The binder covered a surface of a NifU family protein from Micrococcaceae formed by two helical segments, an adjoining loop and a small part of a strand. Leucine, valine and methionine side chains gave this patch a nonpolar character, tempered by threonines, an asparagine and several acidic residues.

The target sequence was MSTQPLEELRQTLAADGYVLAVTRVGPRLDARISAEAGVCGDCLVPKHLMATMIANATGRTPEDIDVTYPSEIGDDGQLVEA

The starting design, an 81-residue minibinder, was SERRLLAIARELLEHVKGVFGEPVRLGREWIADFVREAEASPDPARVRRELRKHRAGFRTFIRYLKNRGVRLPPSALALLN

Structure prediction before any mutation:
């Protein structure tokens, strides 16, 4: 599968101040989206939609995509879950 | 600019009507919910705040549609710039 659709998604997110980091974890992808300083942490599409878009961009199913949104990441980059 | 985002959202809904695929269906439902809430709200300041919050998400979804080869109105494509 080509990675160009994922890179275009990454570039679109970057233009709005979001950093997409994708790591393969076995058969799954861990997709972490962080926000640069001053960027709205809850202004992205719903998580399920994001997971589905990443899955299609990487030739996977949405169930194999774990999405972490900026509101779930502390200012120091550590996960914070309510 | 906020009224333009709402107009883009409405136009986008019409353009993706009948486009197949789970991401398109989910994105369409998300946008339709937003339009419904914005049209029902009596508070223009709240609508403006919500529109600003949706700009990044609209750009992400529009980019996705473009990469799938979905034909998009020029107003929606302009949002990617």

Binder helix 2 laid P23, L26 and W30 along the target from V45 to T52. Helix 3 placed T60 and Y64 against target M53, while its K53 and R59 formed salt bridges with target D42 and D16, respectively. All structures and outcomes were computed, with each mutation judged from a modelled interface and nothing measured. Each design was made from the best one so far, called the template.

The mutation P23E, in helix 2, was predicted to be beneficial. Proline had rested against target T52; glutamate kept that contact and added a hydrogen bond to target N56. A side chain able to accept a bond from the asparagine amide probably suited this polar spot, and the design became the template.

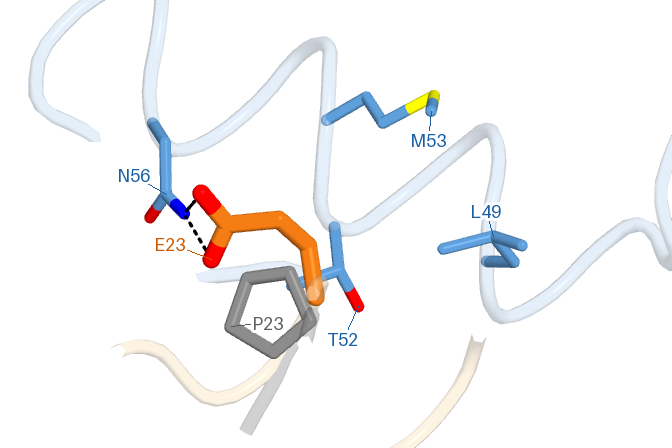
Binder P23E with target L49, T52, M53 and N56; close-ups show the old side chain in gray, the new in orange and target residues in blue. Throughout, dashed lines are the polar contacts of just the one model drawn; the text goes by what most predictions agree on, which may be fewer bonds.

With Y64I, in helix 3, predicted binding was weaker. Isoleucine still touched target M53, as tyrosine had, and also reached target L9, but binder E23 lost its packing against target T52. The branched side chain may have been a poor substitute for a flat, hydroxyl-bearing ring. Tyrosine was retained.

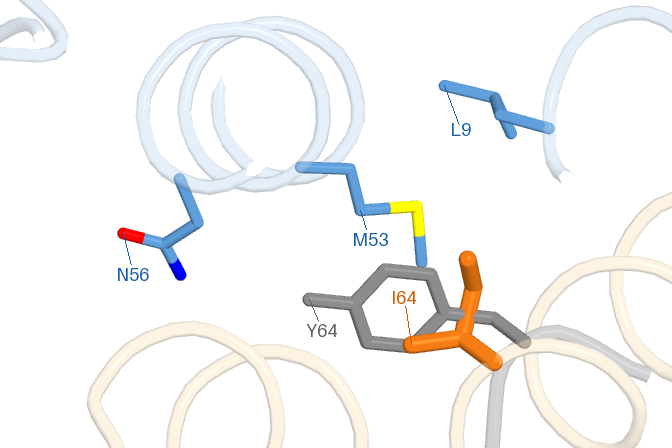
Binder Y64I beside target L9, M53 and N56.

Combining G57H with Y64I was predicted to be strongly deleterious. Binder G57 had only grazed target C43 and V45, and Y64 had lain against target M53; the new design could not be placed reliably, so its contacts were unknown. Because Y64I alone had cost less, histidine appeared to add to the damage, perhaps by crowding the target loop. Neither mutation was kept.

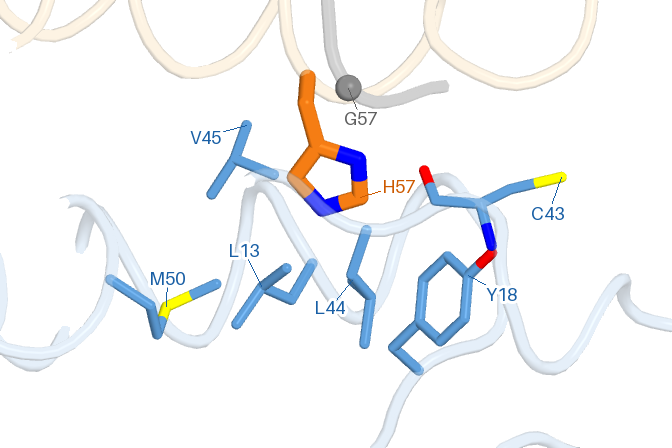
Binder G57H among target L13, Y18, C43, L44, V45 and M50.

G27W, in helix 2, made predicted binding much weaker and was discarded. Where glycine had scarcely met target L49, tryptophan contacted target V45, L49 and M53. Such nonpolar partners ordinarily suit an indole ring, so the likelier problem was its bulk at a point of close approach.

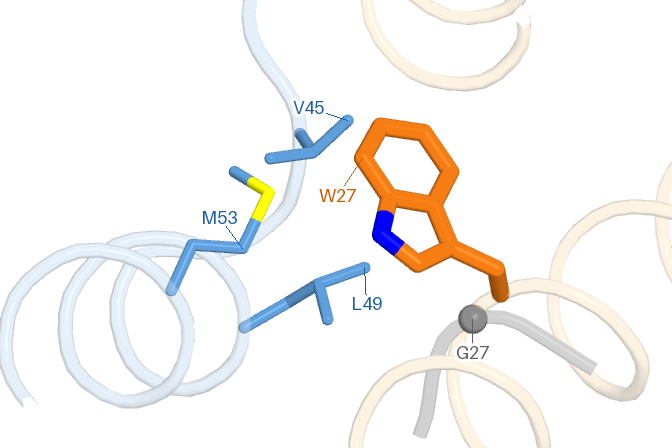
Binder G27W facing target V45, L49 and M53.

The pair E23D and R28Y was predicted to be helpful. The shorter aspartate preserved the hydrogen bond to target N56 but gave up packing against target T52, while binder position 28 had no persistent contact before or after. These contacts did not explain the gain, and neither mutation could be credited alone. Both were carried into the new template.

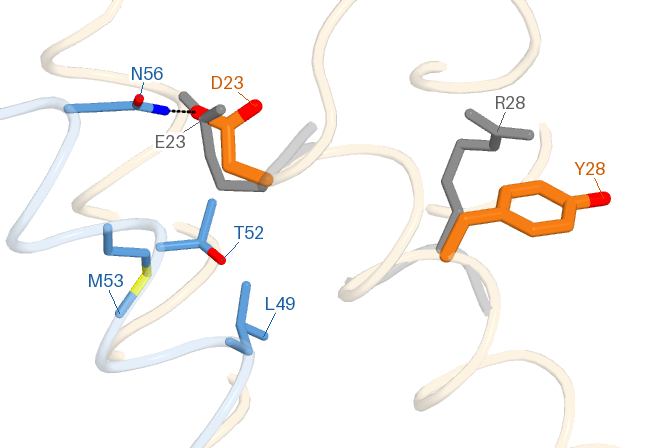
Binder E23D and R28Y, with target L49, T52, M53 and N56.

A design bearing L26E and A56Q was predicted to be neutral. Leucine had packed against target H48 and L49, whereas glutamate packed against and hydrogen-bonded to target H48 and T52. Glutamine settled on target C43, which alanine had only brushed. New polar bonds may have offset the lost nonpolar contact, and the template stood.

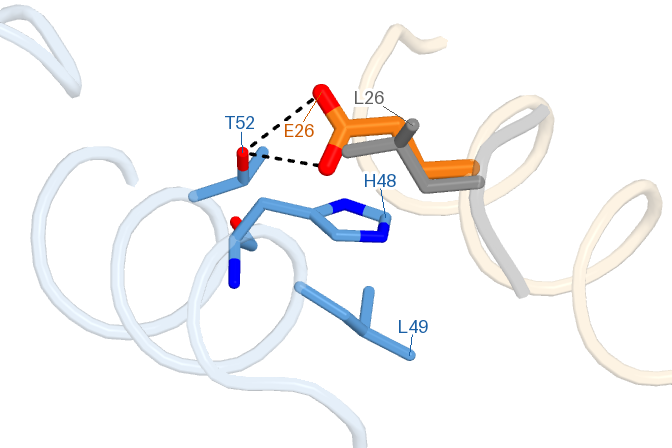
Binder L26E next to target H48, L49 and T52.

Together, R63L and Y64S were predicted to be harmful and were not adopted. Binder position 63 exchanged target T12 for E8, L9 and M53. Serine still touched target M53 but lacked tyrosine's hydrogen bond to target N56. Binder D23 also lost its bond to that asparagine, and binder K53 its salt bridge to target D42, suggesting that added packing did not repay the polar losses.

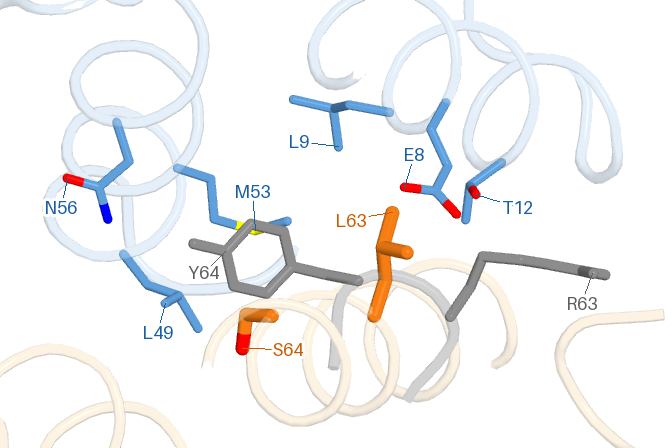
Binder R63L and Y64S, with target E8, L9, T12, L49, M53 and N56.

Predicted binding was far weaker with L26I and Y64F. Isoleucine kept leucine's contact with target H48 but not L49. Phenylalanine lay against target T52, M53 and N56 but had no hydroxyl to bond with the asparagine. The template's backbone hydrogen bond between binder G57 and target C43 disappeared, as did the polar links of binder D23 and K53. These conservative changes seemed jointly to unsettle the wider interface, and both were dropped.

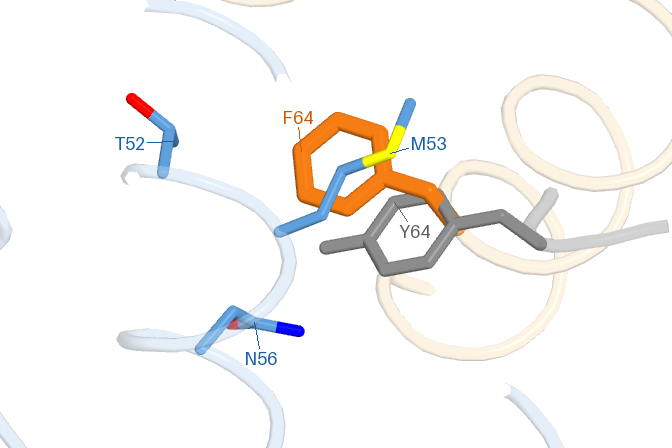
Binder Y64F beside target T52, M53 and N56.

E14R, in helix 1, was predicted to be harmless. Neither side chain engaged the target consistently, which may explain why reversing the charge was tolerated. Elsewhere, binder H54, A56 and R63 gained packing while binder K53 and G57 lost their polar links. With no net gain, the template was unchanged.

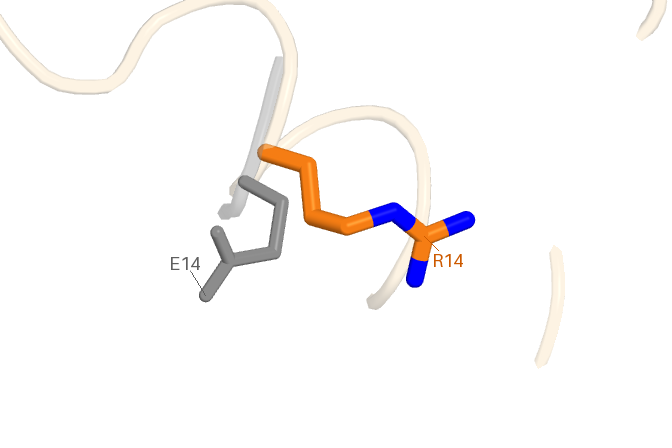
Binder E14R, with no target residue near enough to draw.

The single mutation Y64R was predicted to be severely harmful and was rejected. Tyrosine had covered target M53 and hydrogen-bonded to target N56, whereas the arginine design yielded no dependable binding arrangement. A flexible, charged side chain was presumably ill suited to replace a ring lying on methionine.

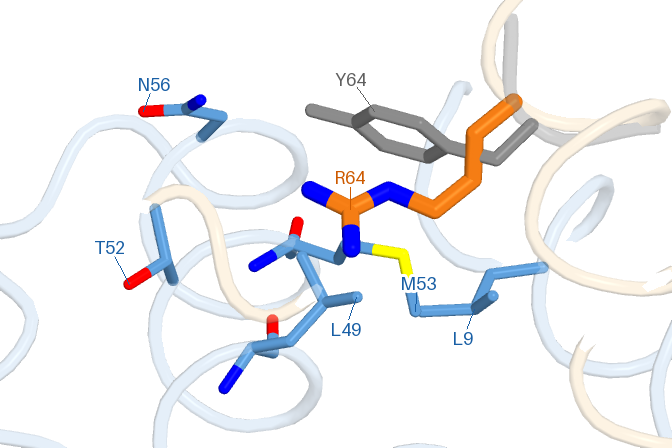
Binder Y64R laid onto the template's pose, with target L9, L49, T52, M53 and N56.

G57A with S75A was predicted to be deleterious, and the template stayed. Alanine at binder position 57 touched target L44 and V45, but glycine's backbone hydrogen bond to target C43 was gone. Binder position 75, in helix 4, had no lasting contact in either form. Crowding by the methyl group at 57 was therefore the more plausible cause, though it was not isolated.

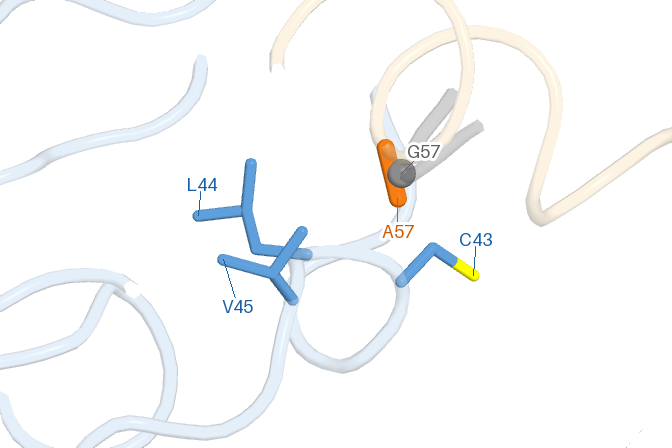
Binder G57A against target C43, L44 and V45.

For L26W, predicted binding was much weaker. Tryptophan held on to target H48 but lost L49, and binder D23, K53 and G57 all lost their polar links, despite some new contacts along helix 3. The large ring may have shifted the way the binder sat, and leucine remained.

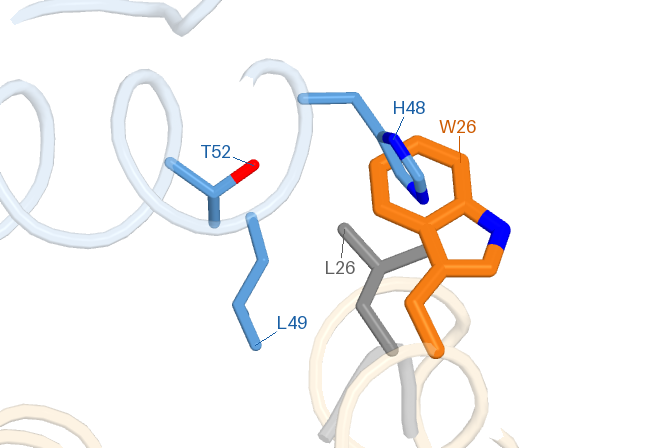
Binder L26W near target H48, L49 and T52.

The mutations G21A, in a loop, and K66H, in helix 3, were together predicted to be harmful and were left out. Neither position had a stable target contact before or after, so the contacts offered no explanation. An effect on the binder's own shape was possible, since glycine permits turns that alanine disfavors.

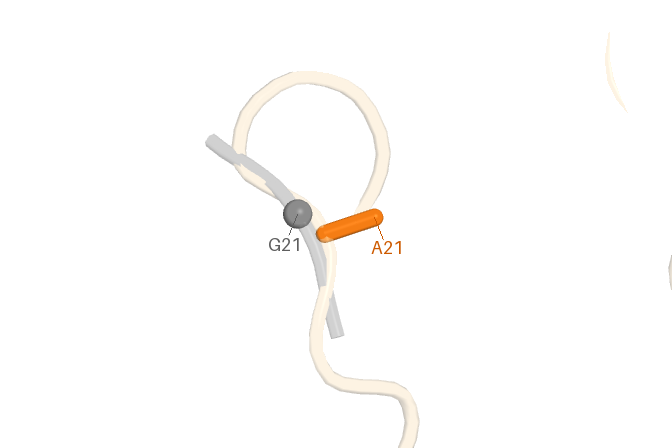
Binder G21A, with no target residue close enough to show.

Pairing A56V with F61G was predicted to be highly deleterious. Valine packed against target D16, Y18 and C43, which alanine had hardly reached, but glycine gave up phenylalanine's contact with target L49, and binder R59 stopped packing against target D16. Losing the ring could have left a cavity and loosened helix 3, although valine may also have contributed. Neither change was carried forward.

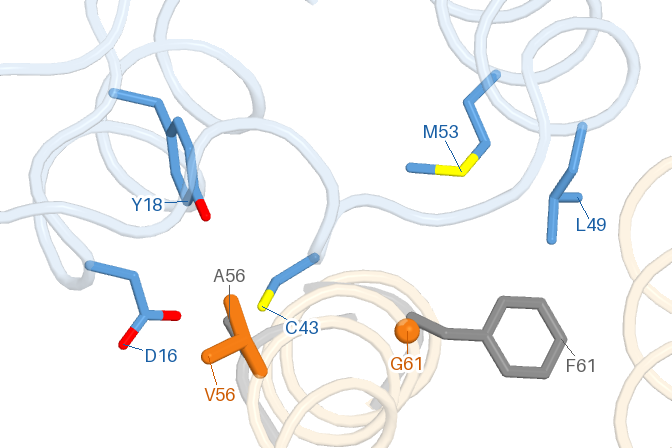
Binder A56V and F61G, with target D16, Y18, C43, L49 and M53.

R59K and Y64F together weakened predicted binding and were set aside. Lysine preserved the salt bridge to target D16, though its packing moved to target T12. Phenylalanine touched target L49 as well as M53, but neither it nor binder D23 bonded to target N56, and binder K53 lost its salt bridge. As in the earlier Y64F design, the missing hydroxyl was a suspect without being tested alone.

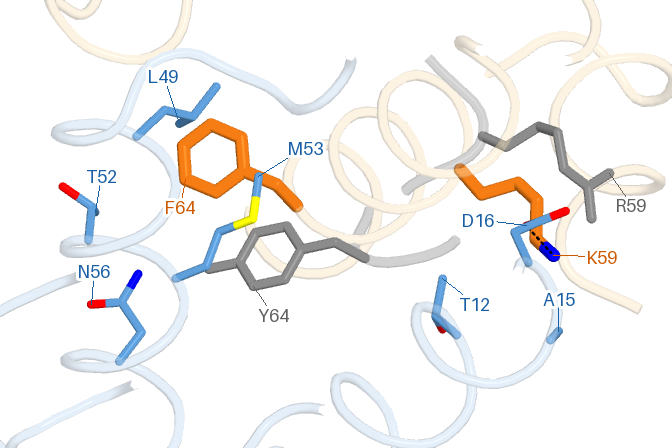
Binder Y64F and R59K, with target T12, A15, D16, L49, T52, M53 and N56.

A design with D23Q and G57A was predicted to be very harmful and was not kept. Glutamine maintained the hydrogen bond to target N56 and added contact with target T52, but binder Y64 lost its own bond to the asparagine. Alanine again met target L44 and V45, this time with the backbone bond to C43 intact. Loss of that bond therefore could not explain both G57A designs, whereas crowding remained possible in each.

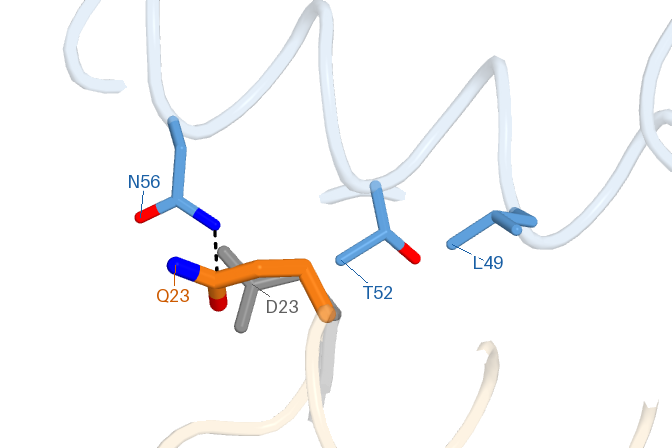
Binder D23Q beside target L49, T52 and N56.

The best design overall carried P23D, reached by way of glutamate, and R28Y. Its predicted binding was much stronger than that of the starting design, and its interface was modelled with confidence.

Its sequence was SERRLLAIARELLEHVKGVFGEDVRLGYEWIADFVREAEASPDPARVRRELRKHRAGFRTFIRYLKNRGVRLPPSALALLN

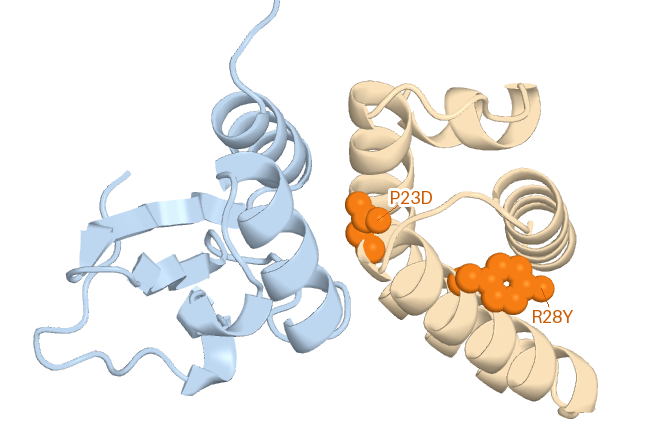
The whole final complex, with the target pale blue, the binder pale orange and the side chains from P23D and R28Y as orange spheres.

On this target, the predictions favored nonpolar packing bordered by specific polar bonds. Binder L26 and F61 met target L49, binder W30 covered target V45 and P46, and binder Y64 lay on target M53. Target N56 was best served by an acidic residue at binder position 23 together with tyrosine at 64, and every design that replaced the tyrosine had weaker predicted binding. Basic side chains at binder positions 53 and 59 paired with target D42 and D16, although the need for those charges, like that for W30, was not tested directly.

The predictions also favored glycine at binder positions 27 and 57, where the helices appeared to leave little room, and a medium-sized side chain at 26, either leucine or, alongside A56Q, glutamate. They disfavored tryptophan at 26 or 27 and the design that removed the ring of F61. Extra packing was a poor guide to predicted binding, especially when it came at the expense of the bonds to target N56, D42 and C43.